Side-chain replacements in a minibinder against a putative phospholipid N-methyltransferase

The starting design was a 64-residue minibinder that had no reliably predicted position on its target, a putative phospholipid N-methyltransferase from Pseudomonadota. All structures and binding effects described here were computed, not measured.

Target sequence: MAIAPSSAAPADLITSEISAANAPVLELGPGTGVFTHRLIERGITESQLILVESGDAFAYRLSRTFPKTTVLRMDAGRLRIAAPVKAGAVISGLPLLSMPPSTVMRIMRGAFANLRDAAAFYQFTYGYRCPVPPAILARLALRATSLRRVFSNPPPASVYRIEHIAHAR

Starting binder sequence: MEITIKNKDLSPEAREIVKSIVRAYVGVTPEDAELDPDGSKLTFDIWFKDENGKRRFADVTVKN

Predicted complex (target, then binder):
């Protein structure tokens, strides 16, 4: 049962800085594809979306709902080699707060290996703080900026934009 | 890196599409083997469009 009137508000916020210029886009943990739909509405074609989902049922459903995307059914922590064409954004619905710090470190390293230098990693989370530990942000020379909180769902939802400190200027 | 595609029903063209996706995003490193006893290889699935626009499924293993 939905507690909040709209699941679209977090999707609107996490994709708010995305346009066709960001293609290709990498999405980690898309689940049922709520953010995926909004990415397409923002101008990213399905063929320019790479979806990384470890759950069998979710990955199957994503592949049927978005038949022109590439769906990698794997652990996002095993993402490694940078594609020849790097992503203009990473969108993440992964539950980072429930993961060991070592797993979060592997995910962040893999994601940033696939990001253009000035591009950002956008993380959805519940609660009031960035789910990436400060020690990991420091070690990777990253900065997290809160975009806004959405209070329509208990608990509140937040989106953090994470980027290299050098590019925050 | 060695890429094995388990499916026997994929055309040579479809196999190359899968390999290009794998080469772009997936790898197995010596560090993985140190962190995970089976980290010398990775098995996963891909849904993709083949050379004819048909949606296909591939079962892939990668090892160093």
């Amino acid at each position: 049962m939905a507690i909040a009137p709209s699941s679209a508000a977090p999707a609107d916020l996490i994709t708010s800085e995305i346009s066709a210029a960001n293609a290709p886009v990498l999405e980690l943990g898309p689940g049922t594809g709520v953010f995926t739909h909004r990415l397409i509405e923002r101008g990213i074609t399905e063929s320019q979306l790479i979806l990384v989902e470890s759950g069998d049922a979710f990955a199957y459903r994503l592949s049927r709902t978005f038949p022109k995307t590439t769906v990698l059914r794997m652990d996002a922590g095993r993402l490694r080699i940078a594609a020849p064409v790097k992503a203009g954004a990473v969108i993440s619905g992964l539950p980072l707060l429930s993961m060991p710090p070592s797993t979060v470190m592997r995910i962040m390293r893999g994601a940033f290996a696939n990001l253009r230098d000035a591009a950002a990693f956008y993380q959805f989370t519940y609660g009031y703080r960035c789910p990436v530990p400060p020690a990991i942000l420091a070690r990777l020379a990253l900065r997290a900026t809160s975009l806004r909180r959405v209070f329509s769902n208990p608990p509140p939802a937040s989106v953090y934009r994470i980027e290299h400190i050098a590019h925050a200027r | 890196m060695e890429i094995t595609i388990k499916n026997k029903d994929l055309s040579p063209e479809a196999r190359e599409i899968v390999k290009s996706i794998v080469r772009a995003y997936v790898g197995v490193t010596p560090e993985d083997a140190e962190l995970d006893p089976d980290g010398s290889k990775l098995t996963f699935d891909i849904w993709f469009k083949d050379e004819n626009g048909k949606r296909r499924f591939a079962d892939v293993t990668v090892k160093n």

Each variant was made from the best design so far, called the template. Replacements always refer to the binder.

The first variant carried R55K in the third strand, where the arginine had no assignable contacts. Basically, R55K pushed predicted binding downward. The variant also lacked a settled position, so no contact explained the loss, and the starting design remained the template.

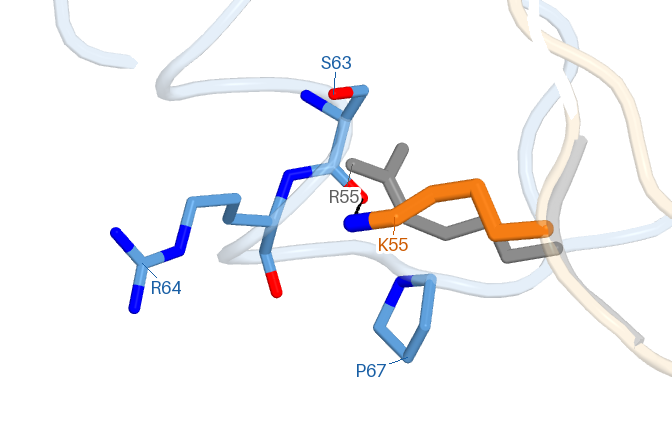
R55K near target S63, R64 and P67, with the old side chain in gray, the new one in orange and target residues in blue. These views use one predicted model apiece and draw its polar contacts as dashes; the discussion ignores those that don't recur across predictions.

F44H exchanged a second-strand phenylalanine, likewise without defined partners, for a smaller, more polar ring. By the model's reckoning, this variant was a weaker binder than the template. With neither design reliably placed, the cause remained open.

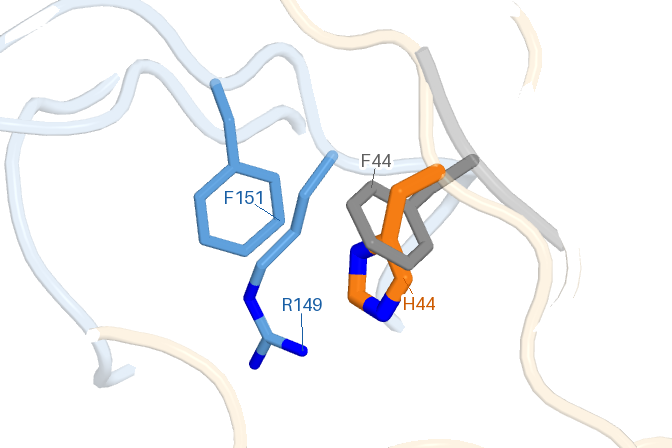
F44H near target R149 and F151, with the old binder superimposed on the new pose.

R23K+A24N+G27R altered two residues of the first helix and a glycine in the following loop, none with known contacts. The model expected binding to rise, and the variant became the template. The binder now occupied a defined site: K23 grazed target I81, N24 lay against target A83, and R27 rested on target R80. The larger side chains at 24 and 27 may have supplied surface for docking, although no single replacement could be credited.

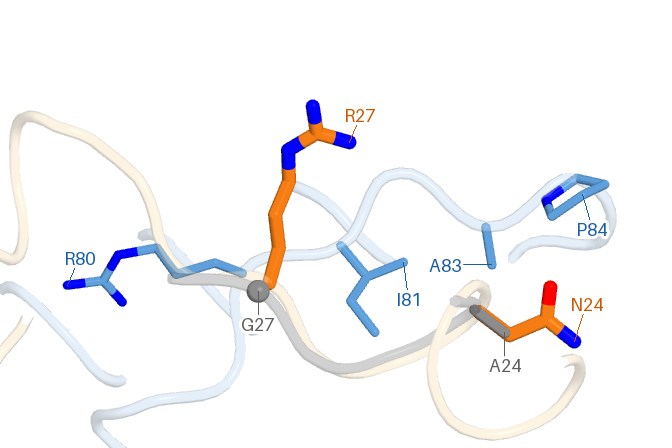
A24N and G27R beside target R80, I81, A83 and P84.

Y25I+R27K+D32Y changed a tyrosine packed against target I50 and N114, the arginine resting on target R80, and a loop aspartate salt-bridged to that same R80. Under these replacements, predicted binding was far worse. The binder no longer docked reliably. Loss of the aromatic ring or the salt bridge could have been responsible, as could the change to lysine.

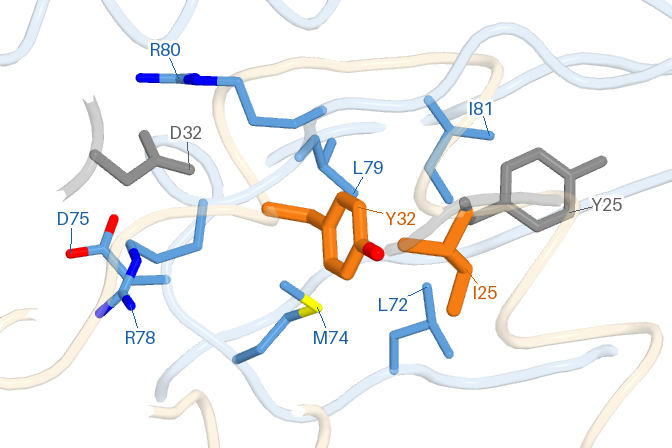
Y25I and D32Y, overlaid on the template's pose, near target L72, M74, R78, R80 and I81.

V26I+I46L+R55I involved a loop valine on target M74, a second-strand isoleucine on target L72, and an arginine hydrogen-bonded to the backbone of target S63. Modelled binding suffered greatly, and no dependable placement remained. Isoleucine cannot make the arginine's side-chain hydrogen bond, and even the two conservative changes might have disturbed a close hydrophobic fit.

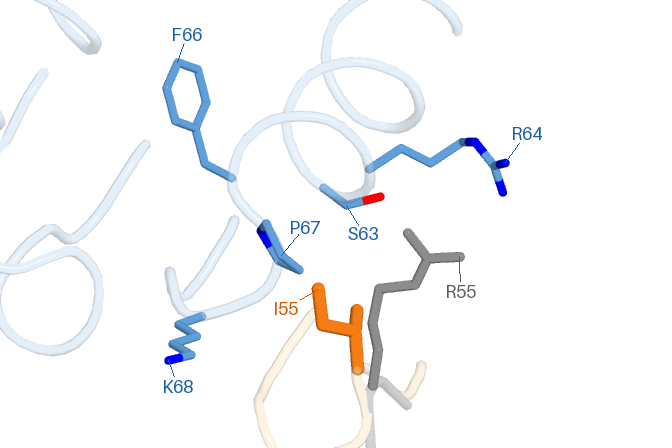
R55I, overlaid on the template's pose, near target S63, R64 and P67.

In K23R+Y25R+L42M, the lysine had only brushed target I81, the tyrosine had contacted target I50 and N114, and the second-strand leucine had leaned on target R78. Next to the template, this variant was predicted to bind far worse. Its position became uncertain. Placing a charge at 25, against the nonpolar target I50, was a plausible cause, though it was not tested separately.

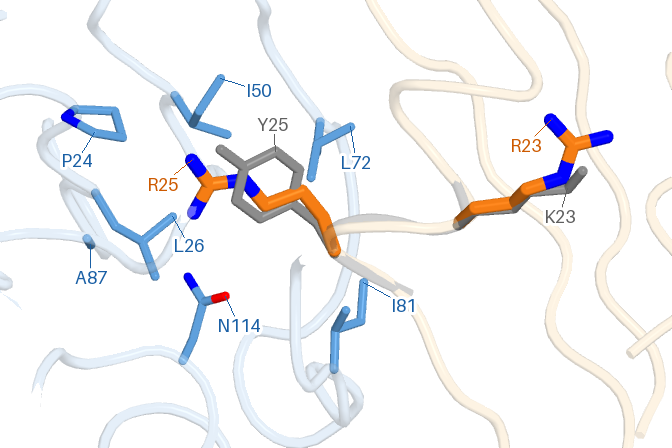
Y25R and K23R, overlaid on the template's pose, near target L26, I50, I81 and N114.

D32G+F48M removed the aspartate paired with target R80 and replaced a second-strand phenylalanine in marginal contact with target T69. The pair drove computed binding sharply downward, leaving no well-defined complex. Glycine would both forfeit the salt bridge and loosen the loop, while the phenylalanine may have supported the binder's own fold.

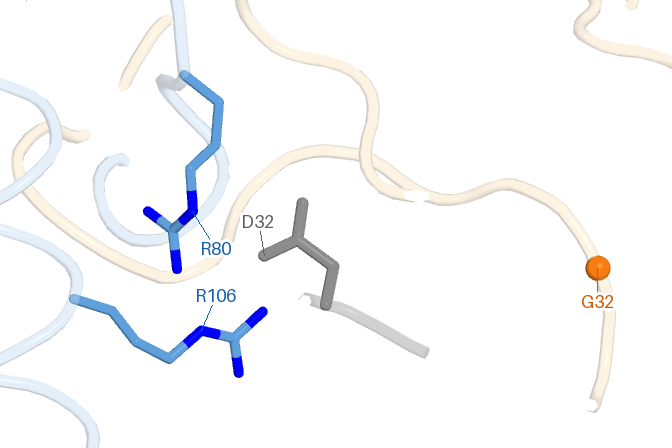
D32G, overlaid on the template's pose, near target R80 and R106.

K49P replaced a second-strand lysine that had scarcely reached target K68. The model judged this variant a far stronger binder, and it became the template. P49 packed against target K68. Elsewhere, binder R55 lost its hydrogen bond to the backbone of target S63, and binder D45 came near the like-charged target D56, both evidently tolerable. Proline probably helped by stiffening the local backbone, by removing a positive charge beside a target lysine, or both.

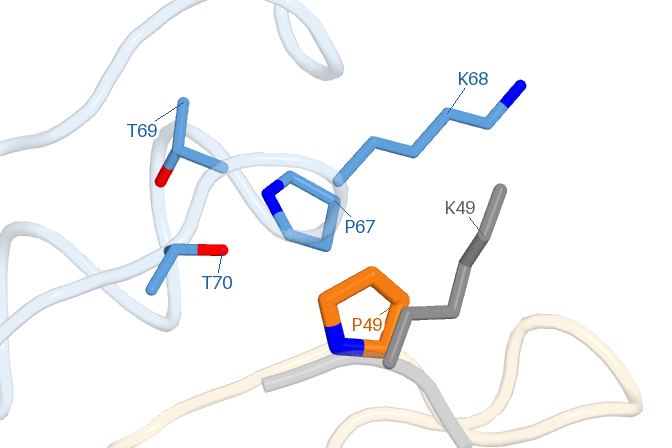
K49P beside target P67, K68, T69 and T70.

A33S+F44M changed a loop alanine with no persistent target contact and the phenylalanine that now lay on target M74. Binding was expected to fall steeply. The variant could not be placed with confidence, and the contacts did not reveal whether one replacement or the combination was at fault.

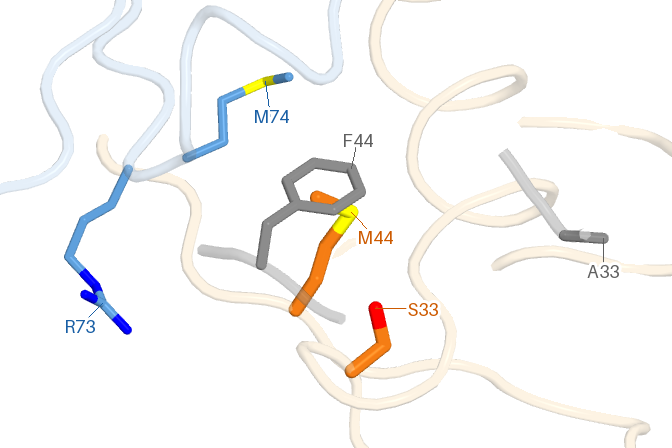
F44M and A33S, shown with target R73 and M74.

Y25S shortened the helix tyrosine, which in this template packed against target I50, L72 and I81 and shared a backbone hydrogen bond with target R80. Under Y25S, modelled binding was much worse, and the binder lost its defined position. Serine keeps a hydroxyl but cannot span those nonpolar side chains. Together with the earlier isoleucine and arginine variants, this suggested that the patch needed a large aromatic ring.

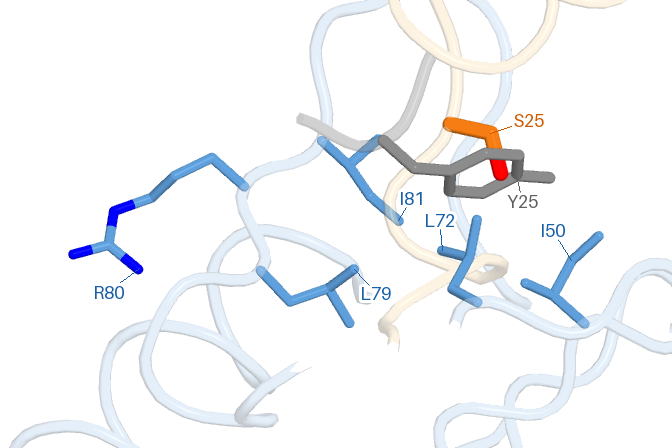
Y25S, overlaid on the template's pose, near target I50, L72, L79, R80 and I81.

T29P+F44M combined replacement of a loop threonine lightly touching target R80 with replacement of the phenylalanine on target M74. Predicted binding suffered heavily, and no reliable docking emerged. Proline restricts the backbone and removes an amide hydrogen, so it may have distorted the loop, but this variant alone could not separate the two changes.

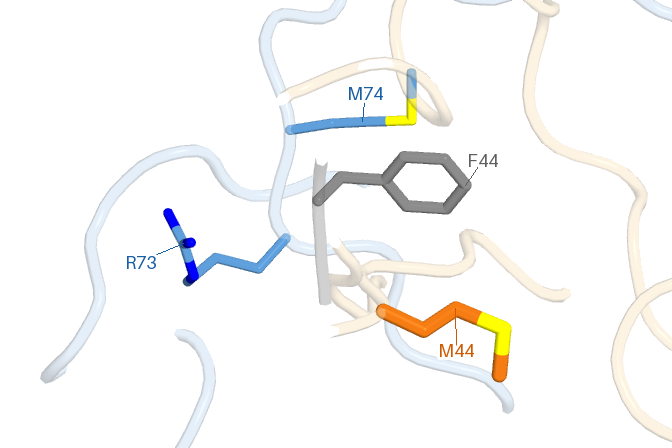
F44M, overlaid on the template's pose, near target R73 and M74.

K23E+Y25K+R55E replaced a lysine skimming target A82, the tyrosine on target I50, L72 and I81, and an arginine that hydrogen-bonded to target S63 and lay against the like-charged target R64. Compared with the template, the variant bound far worse in the model. It had no settled site. Any benefit of adding acids near a basic surface was apparently outweighed, plausibly by the loss of the tyrosine ring and the arginine's packing.

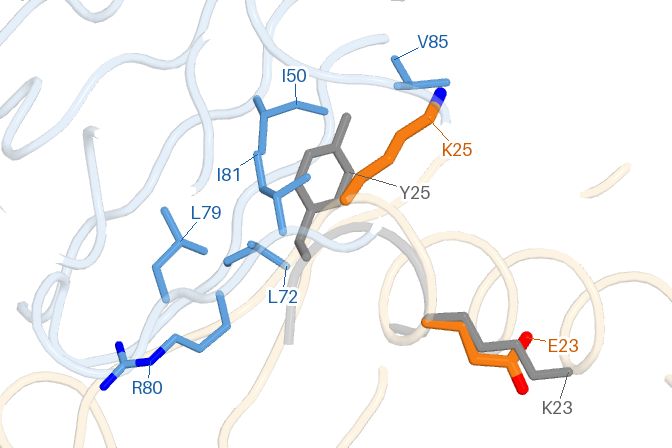
Y25K and K23E, overlaid on the template's pose, near target I50, L72, I81 and V85.

T29P+F44M+D59E again changed the threonine near target R80 and the phenylalanine on target M74, and also lengthened a third-strand aspartate that had no steady partner on the target. The set pushed predicted binding far downward. The complex was again poorly defined, so D59E did not compensate for the other two replacements.

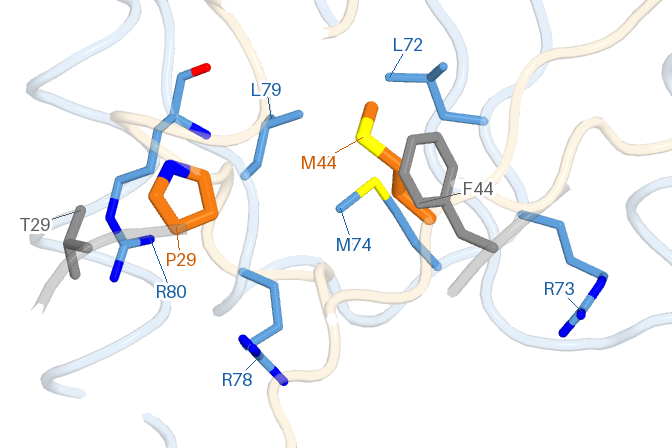
F44M and T29P, overlaid on the template's pose, near target L72, M74, R78 and R80.

N24R replaced the helix asparagine whose backbone was hydrogen-bonded to that of target A82. By the model's reckoning, the variant was a weaker binder than the template. R24 made only glancing contacts with target R80, I81, A82, V85 and N114, and the backbone bond was gone. Binder R55 no longer sat close to the charge of target R64, but this relief seemingly did not make up for a looser fit at the helix.

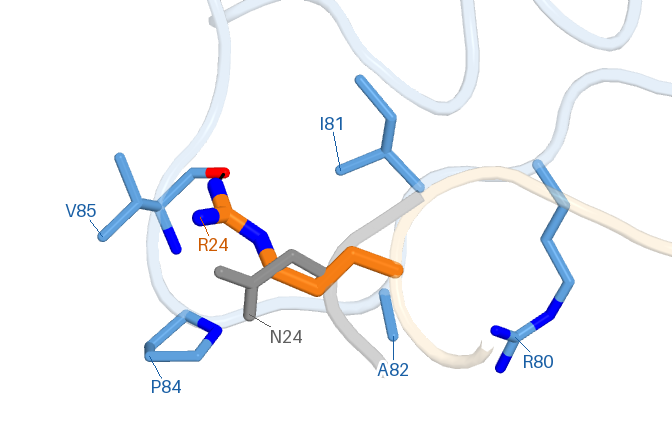
N24R beside target R80, I81, A82, P84 and V85.

F44M+D59E changed the phenylalanine on target M74 and the aspartate without a steady contact, this time leaving T29 in place. The model expected binding to rise, and both replacements entered the template. M44 reached target L72 as well as M74, while E59 still had no lasting target contact. Binder R27 gained a backbone hydrogen bond with target R78 but approached the positive target R106 and R109. Target R80 lost its backbone bond to binder V26 and its salt bridge to binder D32, and the charges of binder R55 and target R64 moved apart.

The flexible methionine may have fitted the nonpolar patch better than the ring, although its effect was not isolated from that of D59E. Because T29P+F44M+D59E differed from this variant only at position 29, its large predicted loss could be traced to the proline.

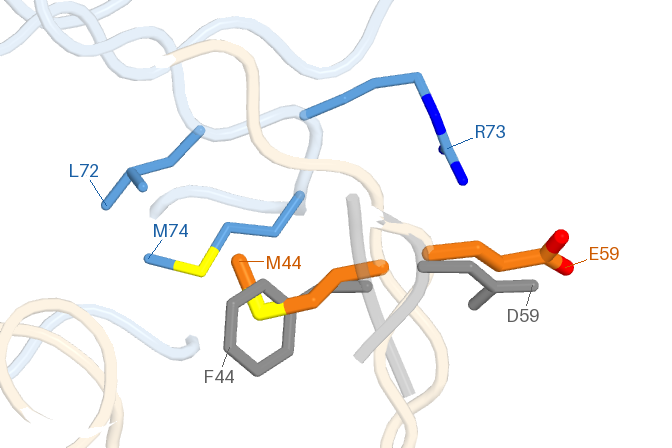
F44M and D59E, shown with target L72, R73 and M74.

R55E alone reversed the charge of an arginine that hydrogen-bonded to both the backbone and side chain of target S63 and packed against target S63, R64 and P67. Under R55E, computed binding was far worse. E55 kept a hydrogen bond to S63 and contact with S63 and P67, but lost the backbone bond and the packing on R64. Binder R27 also moved away from the charges of target R106 and R109. The arginine's reach and ability to donate hydrogen bonds appeared to matter more than charge complementarity.

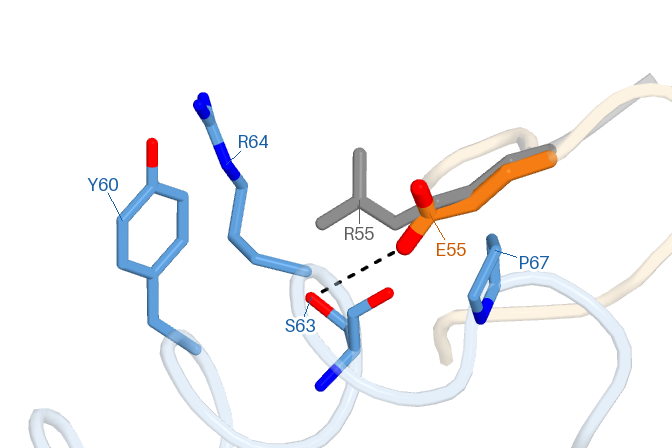
R55E beside target Y60, S63, R64 and P67.

R27T replaced the loop arginine that lay on target R80 and shared a backbone hydrogen bond with target R78, close to the positive charges of target R80, R106 and R109. Predicted binding suffered severely, and the binder could no longer be placed reliably. Removing the repulsion was evidently not enough. The short, branched threonine probably could not reproduce the packing on R80 or the same loop shape.

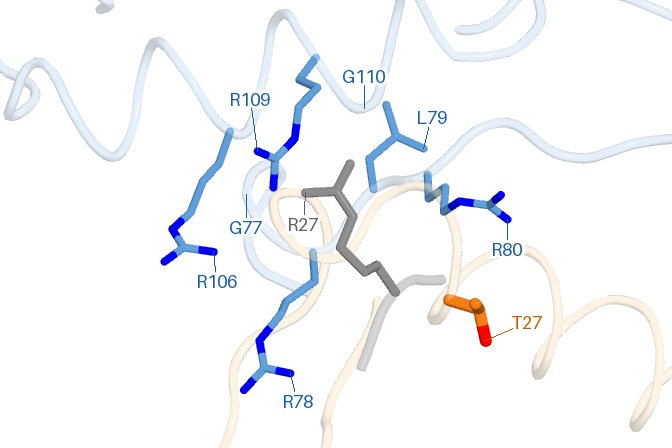
R27T, overlaid on the template's pose, near target R78, R80, R106 and R109.

R27K+F48V changed the same arginine on target R80, along with the phenylalanine at the fringe of target T69 and T70. Next to the template, this variant was expected to bind far worse. It too lacked a defined position. Lysine keeps the charge but lacks the flat guanidinium group that can stack against another arginine, and valine may have left a gap within the binder. Either could have caused the loss.

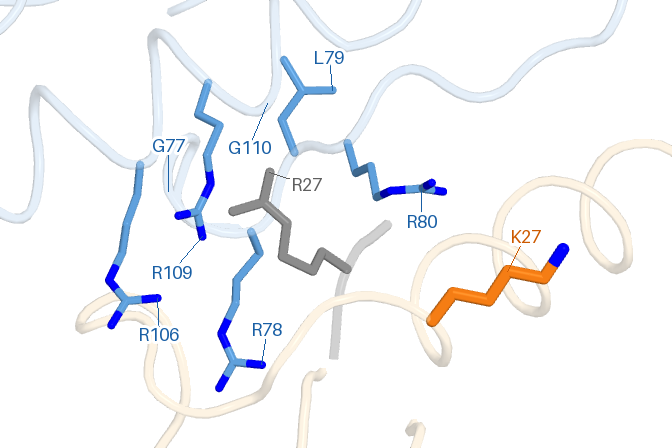
R27K, overlaid on the template's pose, near target R78, R80, R106 and R109.

The best design overall was R23K+A24N+G27R+F44M+K49P+D59E. It was predicted to bind far better than the starting design, through a confidently modelled interface.

Final binder sequence: MEITIKNKDLSPEAREIVKSIVKNYVRVTPEDAELDPDGSKLTMDIWFPDENGKRRFAEVTVKN

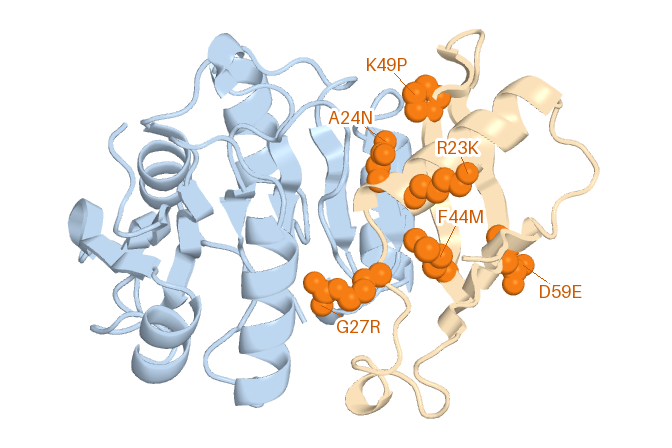
The final complex, with the target in pale blue, the binder in pale orange and side chains that differ from the start as orange spheres.

The predictions favored a binder whose second strand paired with a target strand, through backbone hydrogen bonds from binder D45 and W47 to target R73 and V71. Nonpolar side chains at binder V26, M44 and I46 covered target L72 and M74, and binder W47 lay against target A59, Y60 and S63. A large aromatic at binder position 25 filled the patch formed by target L26, I50, L72, L79, I81 and A83. Acidic binder residues met the target's arginines, D32 and E34 pairing with R106, D36 with R78 and D45 with R73, although none was tested alone.

Around this core, the predictions favored asparagine at binder position 24 beside target A82 and A83, proline at 49 against target K68, and arginines at 27 and 55 against target R80 and S63, respectively. They argued against losing the ring at 25, placing arginine at 24 or proline at 29, and replacing the arginines at 27 and 55 merely because the neighboring target surface was positively charged.